# Nanobody mutations against a Toprim domain-containing protein

The target is a Toprim domain-containing protein from Bacillaceae.

Target sequence: MEVESLPQVLIVEGKQDRKKIEKVLANKEEIICTYGTLSAFALDELIDEYMLFDRDVFIFTDTDDPGKKLRKLLNQELSHAENLFIDPKYRQVEDTPEYVLASILQSANFNVKIDYLKGSERDARN

Starting nanobody: QVQLVESGGGLVQAGGSLRLSCAASGITSSLIAMGWYRQAPGKERELVAGIILVSDVGYYADSVKGRFTISRDNAKNTVYLQMNSLKPEDTAVYYCAAKAKGARGFNYWGQGTQVTVSS

Structure prediction before any mutation:
Amino acid sequence: MEVESLPQVLIVEGKQDRKKIEKVLANKEEIICTYGTLSAFALDELIDEYMLFDRDVFIFTDTDDPGKKLRKLLNQELSHAENLFIDPKYRQVEDTPEYVLASILQSANFNVKIDYLKGSERDARN
Amino acid sequence: QVQLVESGGGLVQAGGSLRLSCAASGITSSLIAMGWYRQAPGKERELVAGIILVSDVGYYADSVKGRFTISRDNAKNTVYLQMNSLKPEDTAVYYCAAKAKGARGFNYWGQGTQVTVSS
């Protein structure tokens, strides 16, 4: 019997975070927006509806206090999830330069558009 | 309290196409996923394709990726499996299945529709 895995999924806070990541990705990926913090009940519903226990999950929330709280909650329930982090100086995924996001996503084995890879263009003099 | 009815099976030559339909009725608001399994004689039932209803995200067994497409209609109570580039190895009874909220897996099943791919 051949049992195939469900598609991987990213979790971000908001629509602008999702939009930014979608711009960088070469392949269509499912990206769930939580729209801020979740109650424990809302998280349980999210896990069930998106079948998250059966999927490779990547948590890519902001580095500000709300993002840290959301990440903690998600990790408590999704112990198998992988965590992606932006440099705290950007604070939010939506404010992170595309080439930085591409580097992070590529390191997690996502396919990113070649146009956003550092050195694909030119002129990284430093 | 969900009934699933498949249609669209039949005999087709290798390289051909078929489209399976699955209509769900009853208390369908509790469903979170629908999909297709198949079972060939002497083999265990295997996942073919599924769709996560909240996001319309489809997923597929490796053996059918690129050839089969799962989708659903605007009413969201019917799912389709478009099967292209059929091979004799795709010959099986195809079952529609659905997963209810809180269930540990697919817990509603149709009666199945035969797909036979001749060489």

The structures and binding effects described here, however plausible, are computed predictions and have not been measured.

## V57T/Y59W

Both mutations lie in the nanobody's CDR2, where Val57 rests against target Pro7 and Glu30, and Tyr59 against target Leu6 and Pro7. Predicted affinity rises, and this candidate becomes the current lead.

Thr57 keeps the Pro7 contact and hydrogen-bonds to Glu30, offering the carboxylate a hydroxyl on a side chain of valine's shape. Trp59 spans target Leu6 and Met51, while binder Ile52 gains contact with target Leu6 and Tyr50. The polar match and the broader hydrophobic cover may both help, but their shares cannot be separated.

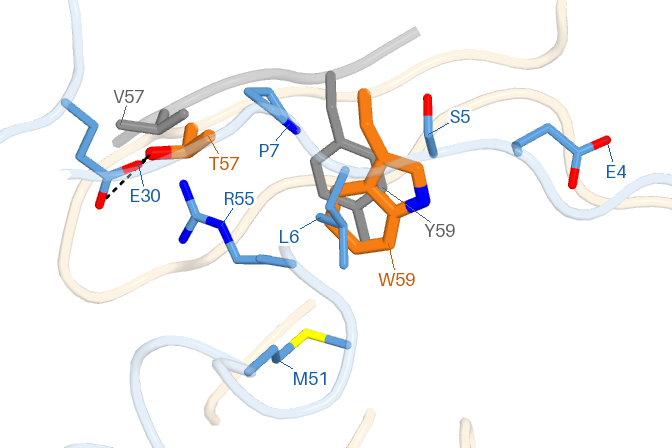
V57T/Y59W, with old side chains in gray, new ones in orange and target residues in blue, including Leu6, Pro7, Glu30 and Met51. Here and below, any dashes link polar atoms that lie close in one sampled model; the discussion ignores those that don't recur across predictions.

## I32K

In CDR1, binder Ile32 lies against two acidic target residues, Asp48 and Glu49. With lysine there, the candidate ranks worse than the current lead and is set aside.

Lys32 forms a salt bridge with Glu49, and binder Lys99 gains one with Asp48. However, position 32 loses Asp48, and binder Ile52 loses target Met51. The charge pairs may be too little compensation for the lost packing.

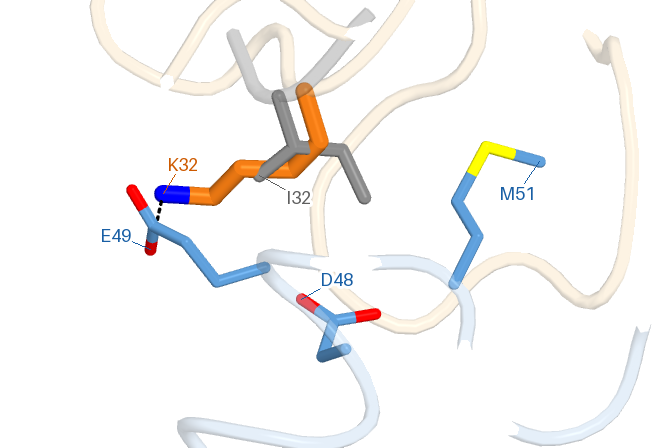
I32K beside target Asp48, Glu49 and Met51.

## I52Y/S55K

In CDR2, Ile52 nestles among target Leu6, Tyr50, Met51 and Arg55, while Ser55 hydrogen-bonds to target Glu30 and touches Tyr50. Replacing them with tyrosine and lysine is strongly disfavored by the calculation.

No reliable binding pose emerges, so new contacts cannot be assigned. Both side chains grow, which may crowd a closely fitted loop.

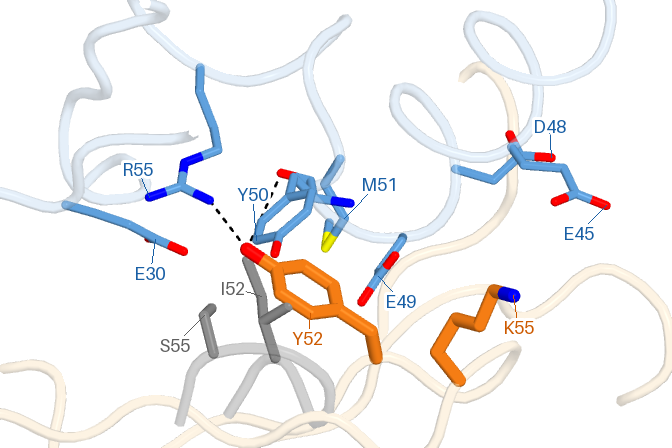
I52Y/S55K with target residues including Glu30, Tyr50, Met51 and Arg55.

## I52W

This candidate changes only binder Ile52, putting tryptophan at the contact with target Leu6, Tyr50, Met51 and Arg55. Predicted affinity falls sharply.

The nanobody cannot be placed with confidence. Since tryptophan is also hydrophobic, size and shape are the likely trouble: a rigid double ring may not fit where a compact, branched chain does.

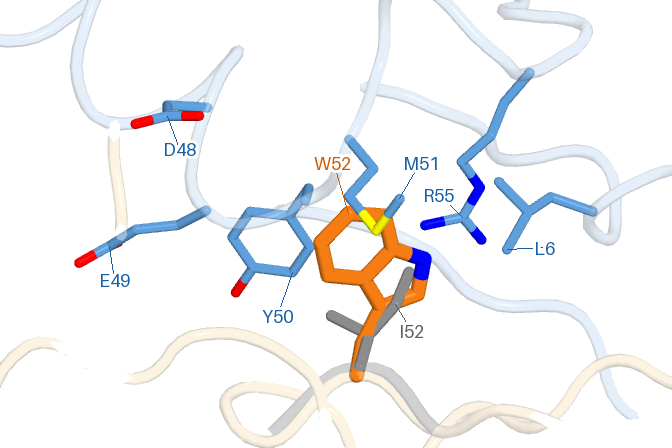
I52W laid onto the earlier design's pose, near target Leu6, Tyr50, Met51 and Arg55.

## A33G/G58S

Binder Ala33 in CDR1 only grazes target Met51, and Gly58 in CDR2 has similarly faint contact with target Pro7. The double mutant ranks far lower than the current lead.

Gly33 and Ser58 remain just as peripheral, and binder Ile52 loses target Leu6. These contacts hardly explain so large a drop. Adding one glycine and removing another could alter the backbone shapes the loops prefer.

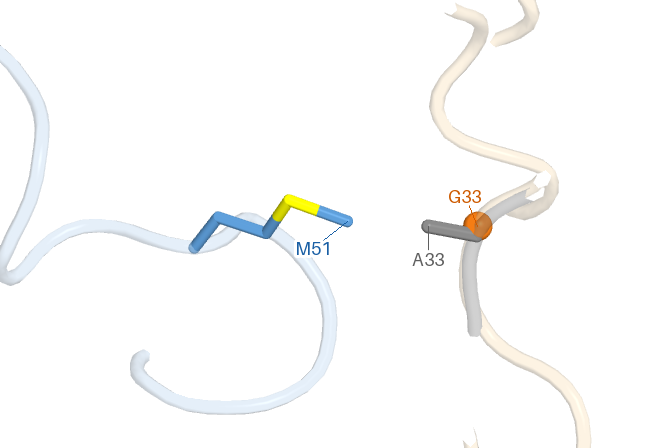
A33G beside target Met51.

## I52Q/S55F

Glutamine replaces binder Ile52 at the patch around target Tyr50 and Met51, and phenylalanine replaces Ser55, a hydrogen-bond partner of target Glu30. The pair is predicted to be severely damaging.

There is no trustworthy pose to inspect. Plausibly the chemistry is mismatched at both sites, with a polar amide facing a largely nonpolar surface and a bulky hydrocarbon ring facing a carboxylate.

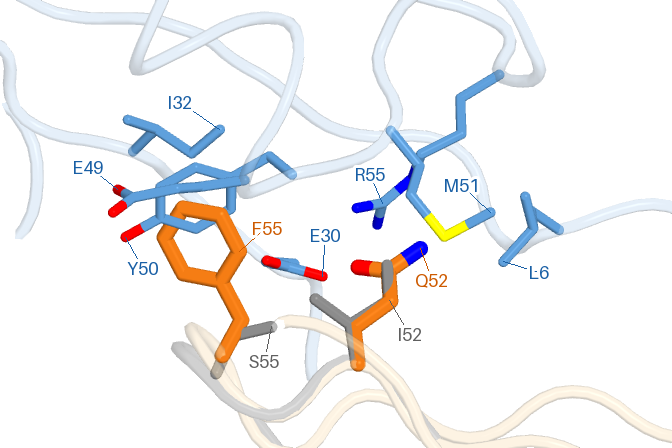
I52Q/S55F overlaid on the earlier design's pose, with target Leu6, Glu30, Tyr50 and Met51.

## W59Y/K101R

Binder Trp59, which covers target Leu6 and Met51, reverts to tyrosine. In CDR3, Lys101, salt-bridged to target Glu45, becomes arginine. The candidate ranks lower, so the current lead stands.

Tyr59 touches target Leu6 and Pro7 but misses Met51, and binder Ile52 loses Leu6. Arg101 lies against target Glu49 and forms its salt bridge there. Reduced hydrophobic cover is a reasonable explanation, although the arginine may also contribute.

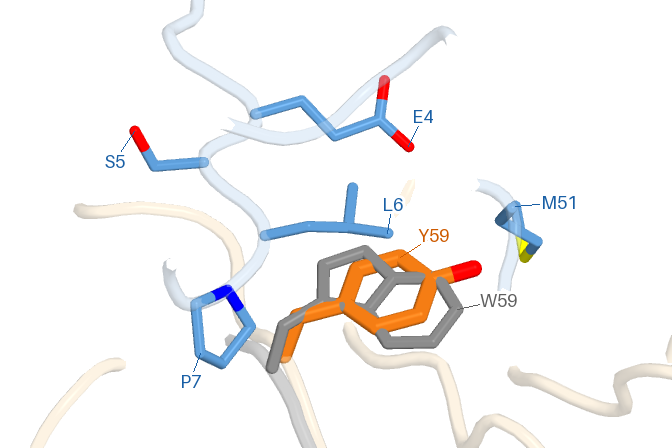
W59Y with target residues including Leu6, Pro7 and Met51.

## G58F

Binder Gly58, in only glancing contact with target Pro7, receives a phenylalanine side chain. A large fall in predicted affinity follows.

The ring still scarcely reaches Pro7. Meanwhile, binder Trp59 trades target Met51 for Pro7, binder Ile52 loses Leu6 and binder Ile32 loses Glu49, although Lys99 gains a salt bridge to target Asp48. Together with the Ser58 candidate, this suggests that glycine supports a loop shape that positions its neighbors.

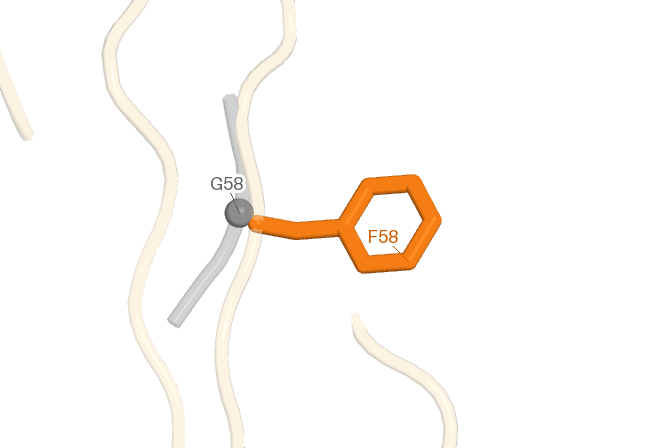
G58F, with no target residue close enough to be drawn.

## I52R/W59T

Binder Ile52 and Trp59 both contact target Leu6 and Met51, and here they become arginine and threonine. The calculation heavily disfavors the result.

The binding pose is uncertain. A long charged chain and a short polar one probably make poor substitutes for two hydrophobic groups that share a nonpolar patch.

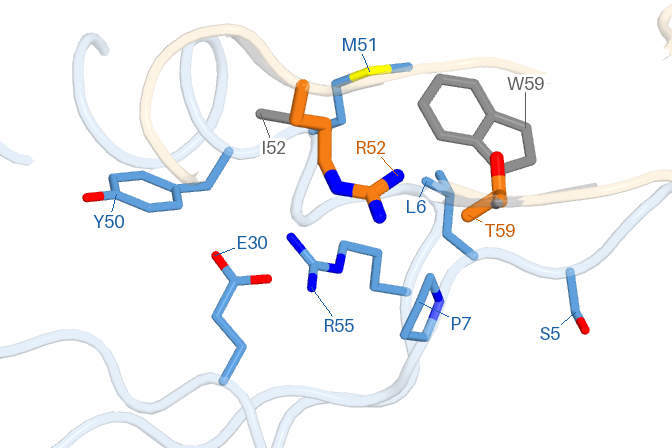
I52R/W59T placed on the earlier design's pose, near target Leu6, Tyr50, Met51 and Arg55.

## S55R

Binder Ser55 sits against target Tyr50 and hydrogen-bonds to Glu30. With arginine as the sole mutation, the candidate ranks far worse.

No dependable pose is found. Arginine can pair with glutamate in principle, but a gap that serine already spans probably leaves too little room for such a long side chain.

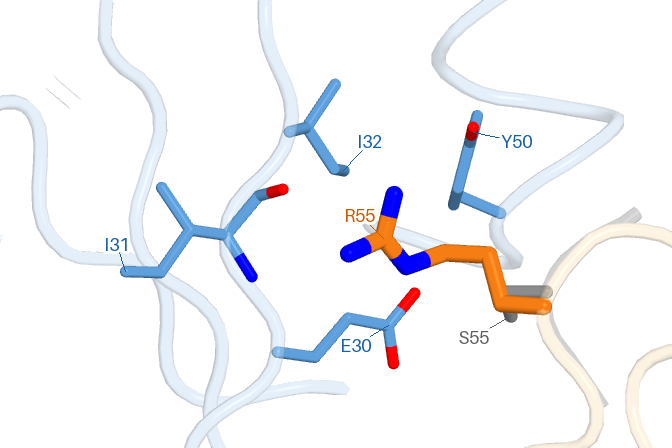
S55R laid onto the earlier design's pose, with target Glu30, Ile31, Ile32 and Tyr50.

## K99V/K101I

Two CDR3 lysines become branched hydrophobic residues: Lys99, which leans on target Met51, and Lys101, which pairs with target Glu45. Predicted affinity drops steeply.

Val99 makes no lasting contact, Ile101 touches target Asp48, and the nanobody shifts. Binder Ile52 loses target Tyr50 and Met51, and binder Ile32 loses Asp48, while Trp59 picks up target Pro7. The lysines' charge and reach may help align the nanobody on this acidic helix.

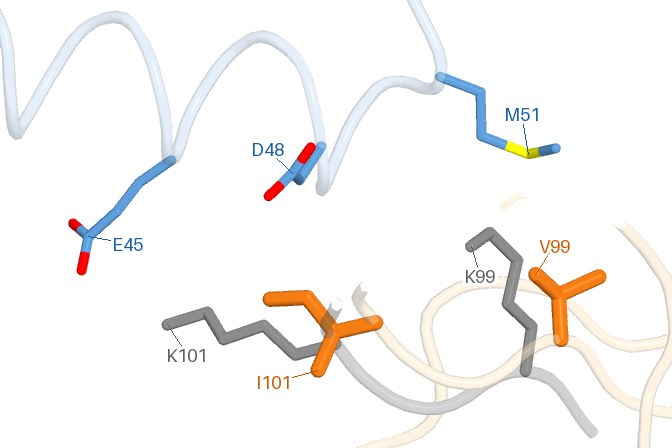
K99V/K101I beside target Glu45, Asp48 and Met51.

## S55H

Histidine takes the place of binder Ser55, next to target Glu30 and Tyr50. This single mutation is predicted to be highly damaging.

The complex cannot be modelled with confidence. Histidine is shorter than arginine and can donate a hydrogen bond, so the result suggests that serine's small size matters along with its polarity.

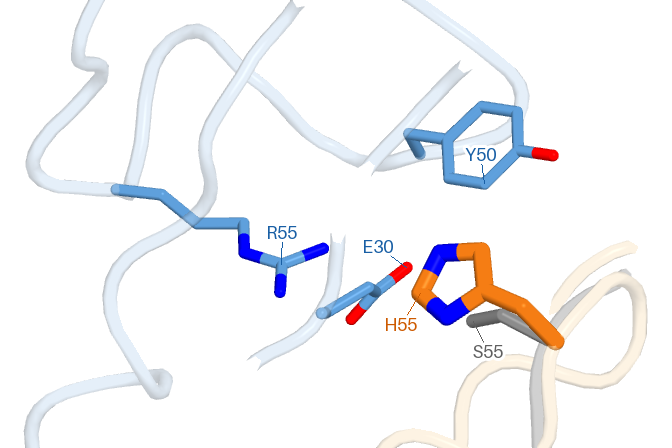
S55H overlaid on the earlier design's pose, near target Glu30, Tyr50 and Arg55.

## S55R/T57R

Binder Ser55 and Thr57 both hydrogen-bond to target Glu30, and they touch target Tyr50 and Pro7 respectively. With arginine at both positions, the candidate ranks far below the current lead.

Again the pose is unresolved. S55R alone is enough for a large predicted loss, so little can be inferred about Arg57 except that it offers no rescue.

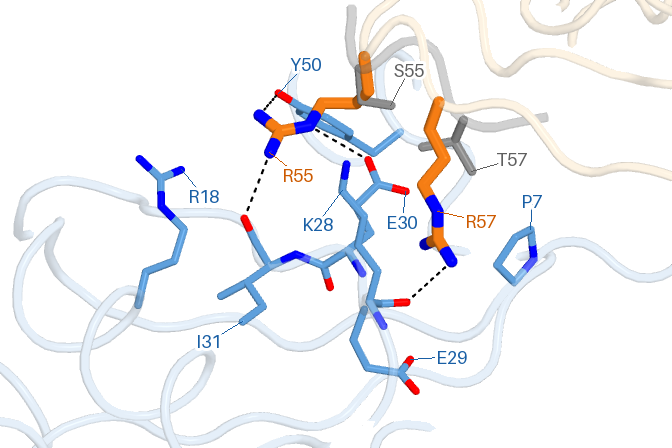
S55R/T57R with target residues including Pro7, Glu29, Glu30 and Tyr50.

## A33Y/I52W

Aromatic residues replace binder Ala33, at the fringe of target Met51, and Ile52, which contacts Met51 along with Leu6, Tyr50 and Arg55. The combination is strongly disfavored by the calculation.

It yields no credible pose, as with I52W alone. Crowding at position 52 could account for this, leaving the effect of Tyr33 unknown.

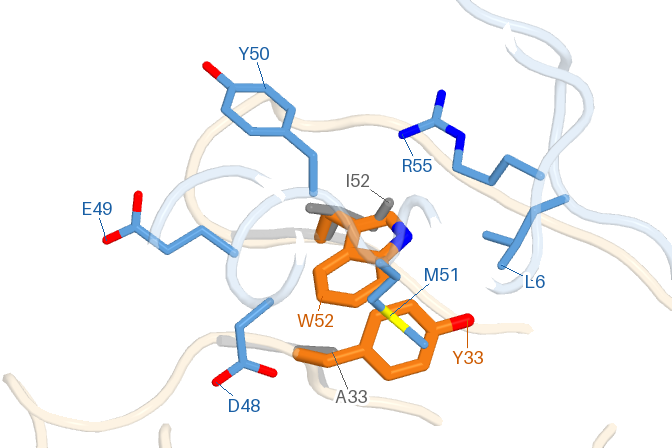
A33Y/I52W placed on the earlier design's pose, with target Leu6, Tyr50, Met51 and Arg55.

## S55H/W59L

Binder Ser55, a partner of target Glu30, becomes histidine, while Trp59, over target Leu6 and Met51, becomes leucine. Predicted affinity falls a long way, and V57T/Y59W remains the current lead.

Without a reliable pose, the new contacts are unknown. Leucine offers less surface than tryptophan, but His55 could explain the loss by itself.

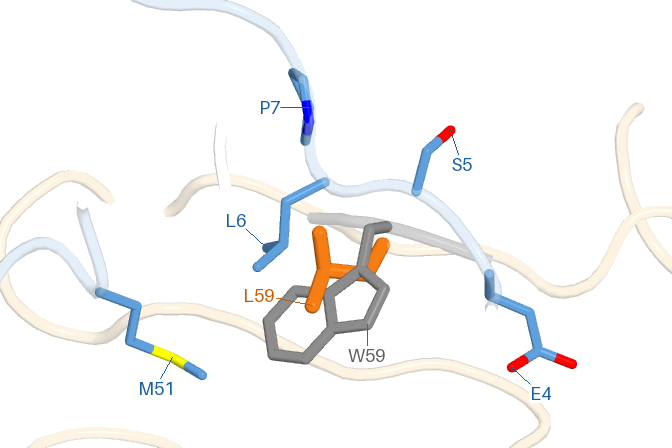
W59L laid onto the earlier design's pose, near target Leu6, Pro7 and Met51.

## G102Y

In CDR3, binder Gly102 hydrogen-bonds through its backbone to target Asp48. Tyrosine here is predicted to be advantageous, and G102Y joins V57T/Y59W in the current lead.

Tyr102 preserves the backbone bond and also rests against Asp48. The gain probably comes from added contact with the helix surface at no cost to existing interactions.

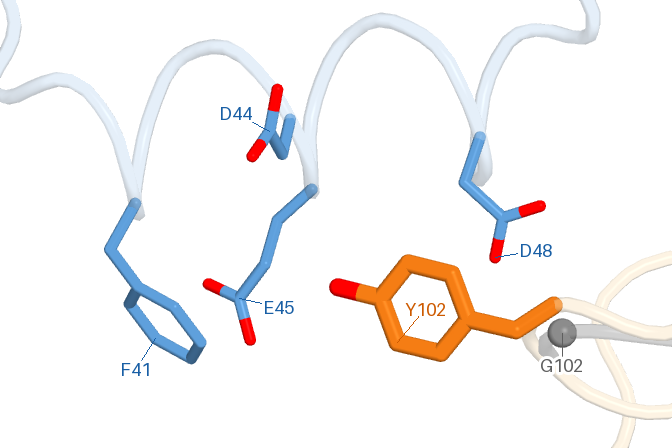
G102Y beside target Phe41, Asp44, Glu45 and Asp48.

## I32K/G105T

Binder Ile32, against target Asp48 and Glu49, again becomes lysine. Alongside it, threonine replaces CDR3 Gly105, which has no persistent target contact. The candidate ranks higher than the current lead, and both mutations are kept.

This time Lys32 lies against Asp48 and forms its salt bridge there. Binder Tyr102 gains a hydrogen bond to target Asp44 and Lys101 gains contact with target Glu49, while Lys99 loses target Met51. Thr105 still makes no stable contact.

Since I32K alone ranks worse in the earlier background, its value seems to depend on context. Tyr102 or Thr105 may arrange CDR3 so that Lys32 and Lys101 each have their own acidic partner, but neither new mutation can be credited separately.

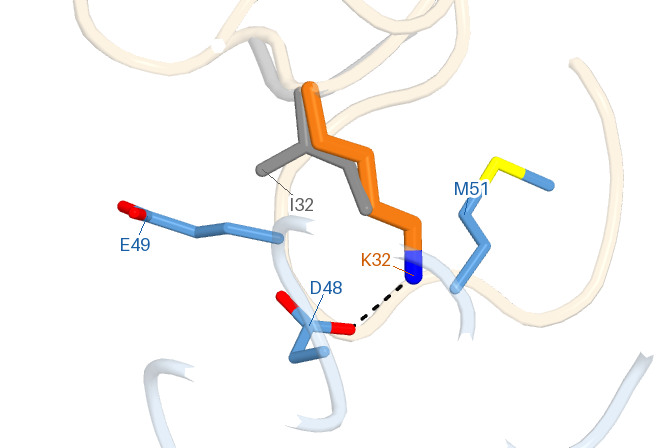
I32K with target Asp48, Glu49 and Met51.

## The resulting design and what the target wants

The best design overall carries I32K/V57T/Y59W/G102Y/G105T. It ranks far better than the starting nanobody, and its interface is predicted with confidence.

Final sequence: QVQLVESGGGLVQAGGSLRLSCAASGITSSLKAMGWYRQAPGKERELVAGIILVSDTGWYADSVKGRFTISRDNAKNTVYLQMNSLKPEDTAVYYCAAKAKYARTFNYWGQGTQVTVSS

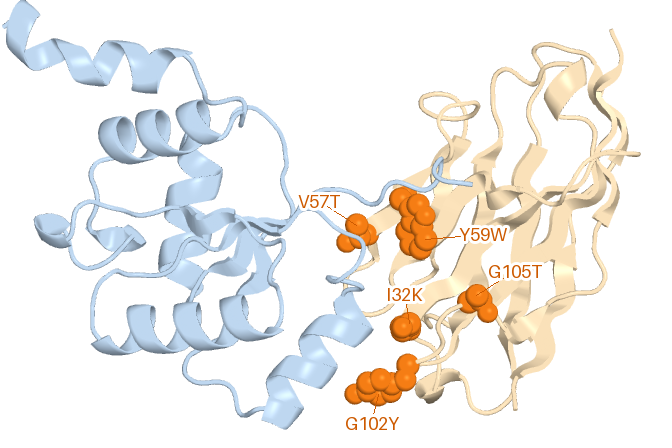
The whole final complex, with the target in pale blue, the binder in pale orange and side chains that differ from the start as orange spheres.

The predictions favor a closely fitted hydrophobic center in CDR2. Compact Ile52 meets target Tyr50, Met51 and Arg55, Val54 lies against target Glu49 and Tyr50, and the broad ring of Trp59 covers target Leu6 and Met51. Beside them, small hydroxyl side chains at binder positions 55 and 57 hydrogen-bond to target Glu30.

Along the target's acidic helix, they favor well-placed positive charge, with binder Lys32 paired to Asp48 and binder Lys101 to Glu49. Tyrosine at binder position 102 adds packing and a hydrogen bond to Asp44 while keeping the backbone bond to Asp48. Lys32 is favored only in the candidate that also carries Tyr102 and Thr105.

The predictions argue against bulky replacements at binder positions 52 and 55, even a positive one near target Glu30, and against making both CDR3 lysines hydrophobic. Polar residues at position 52 also fare poorly, though they appear only alongside other mutations. Gly58 seems best retained despite its slight contact. Overall, complementary charge appears to help only where the side chain fits the space and the neighboring loops can accommodate it.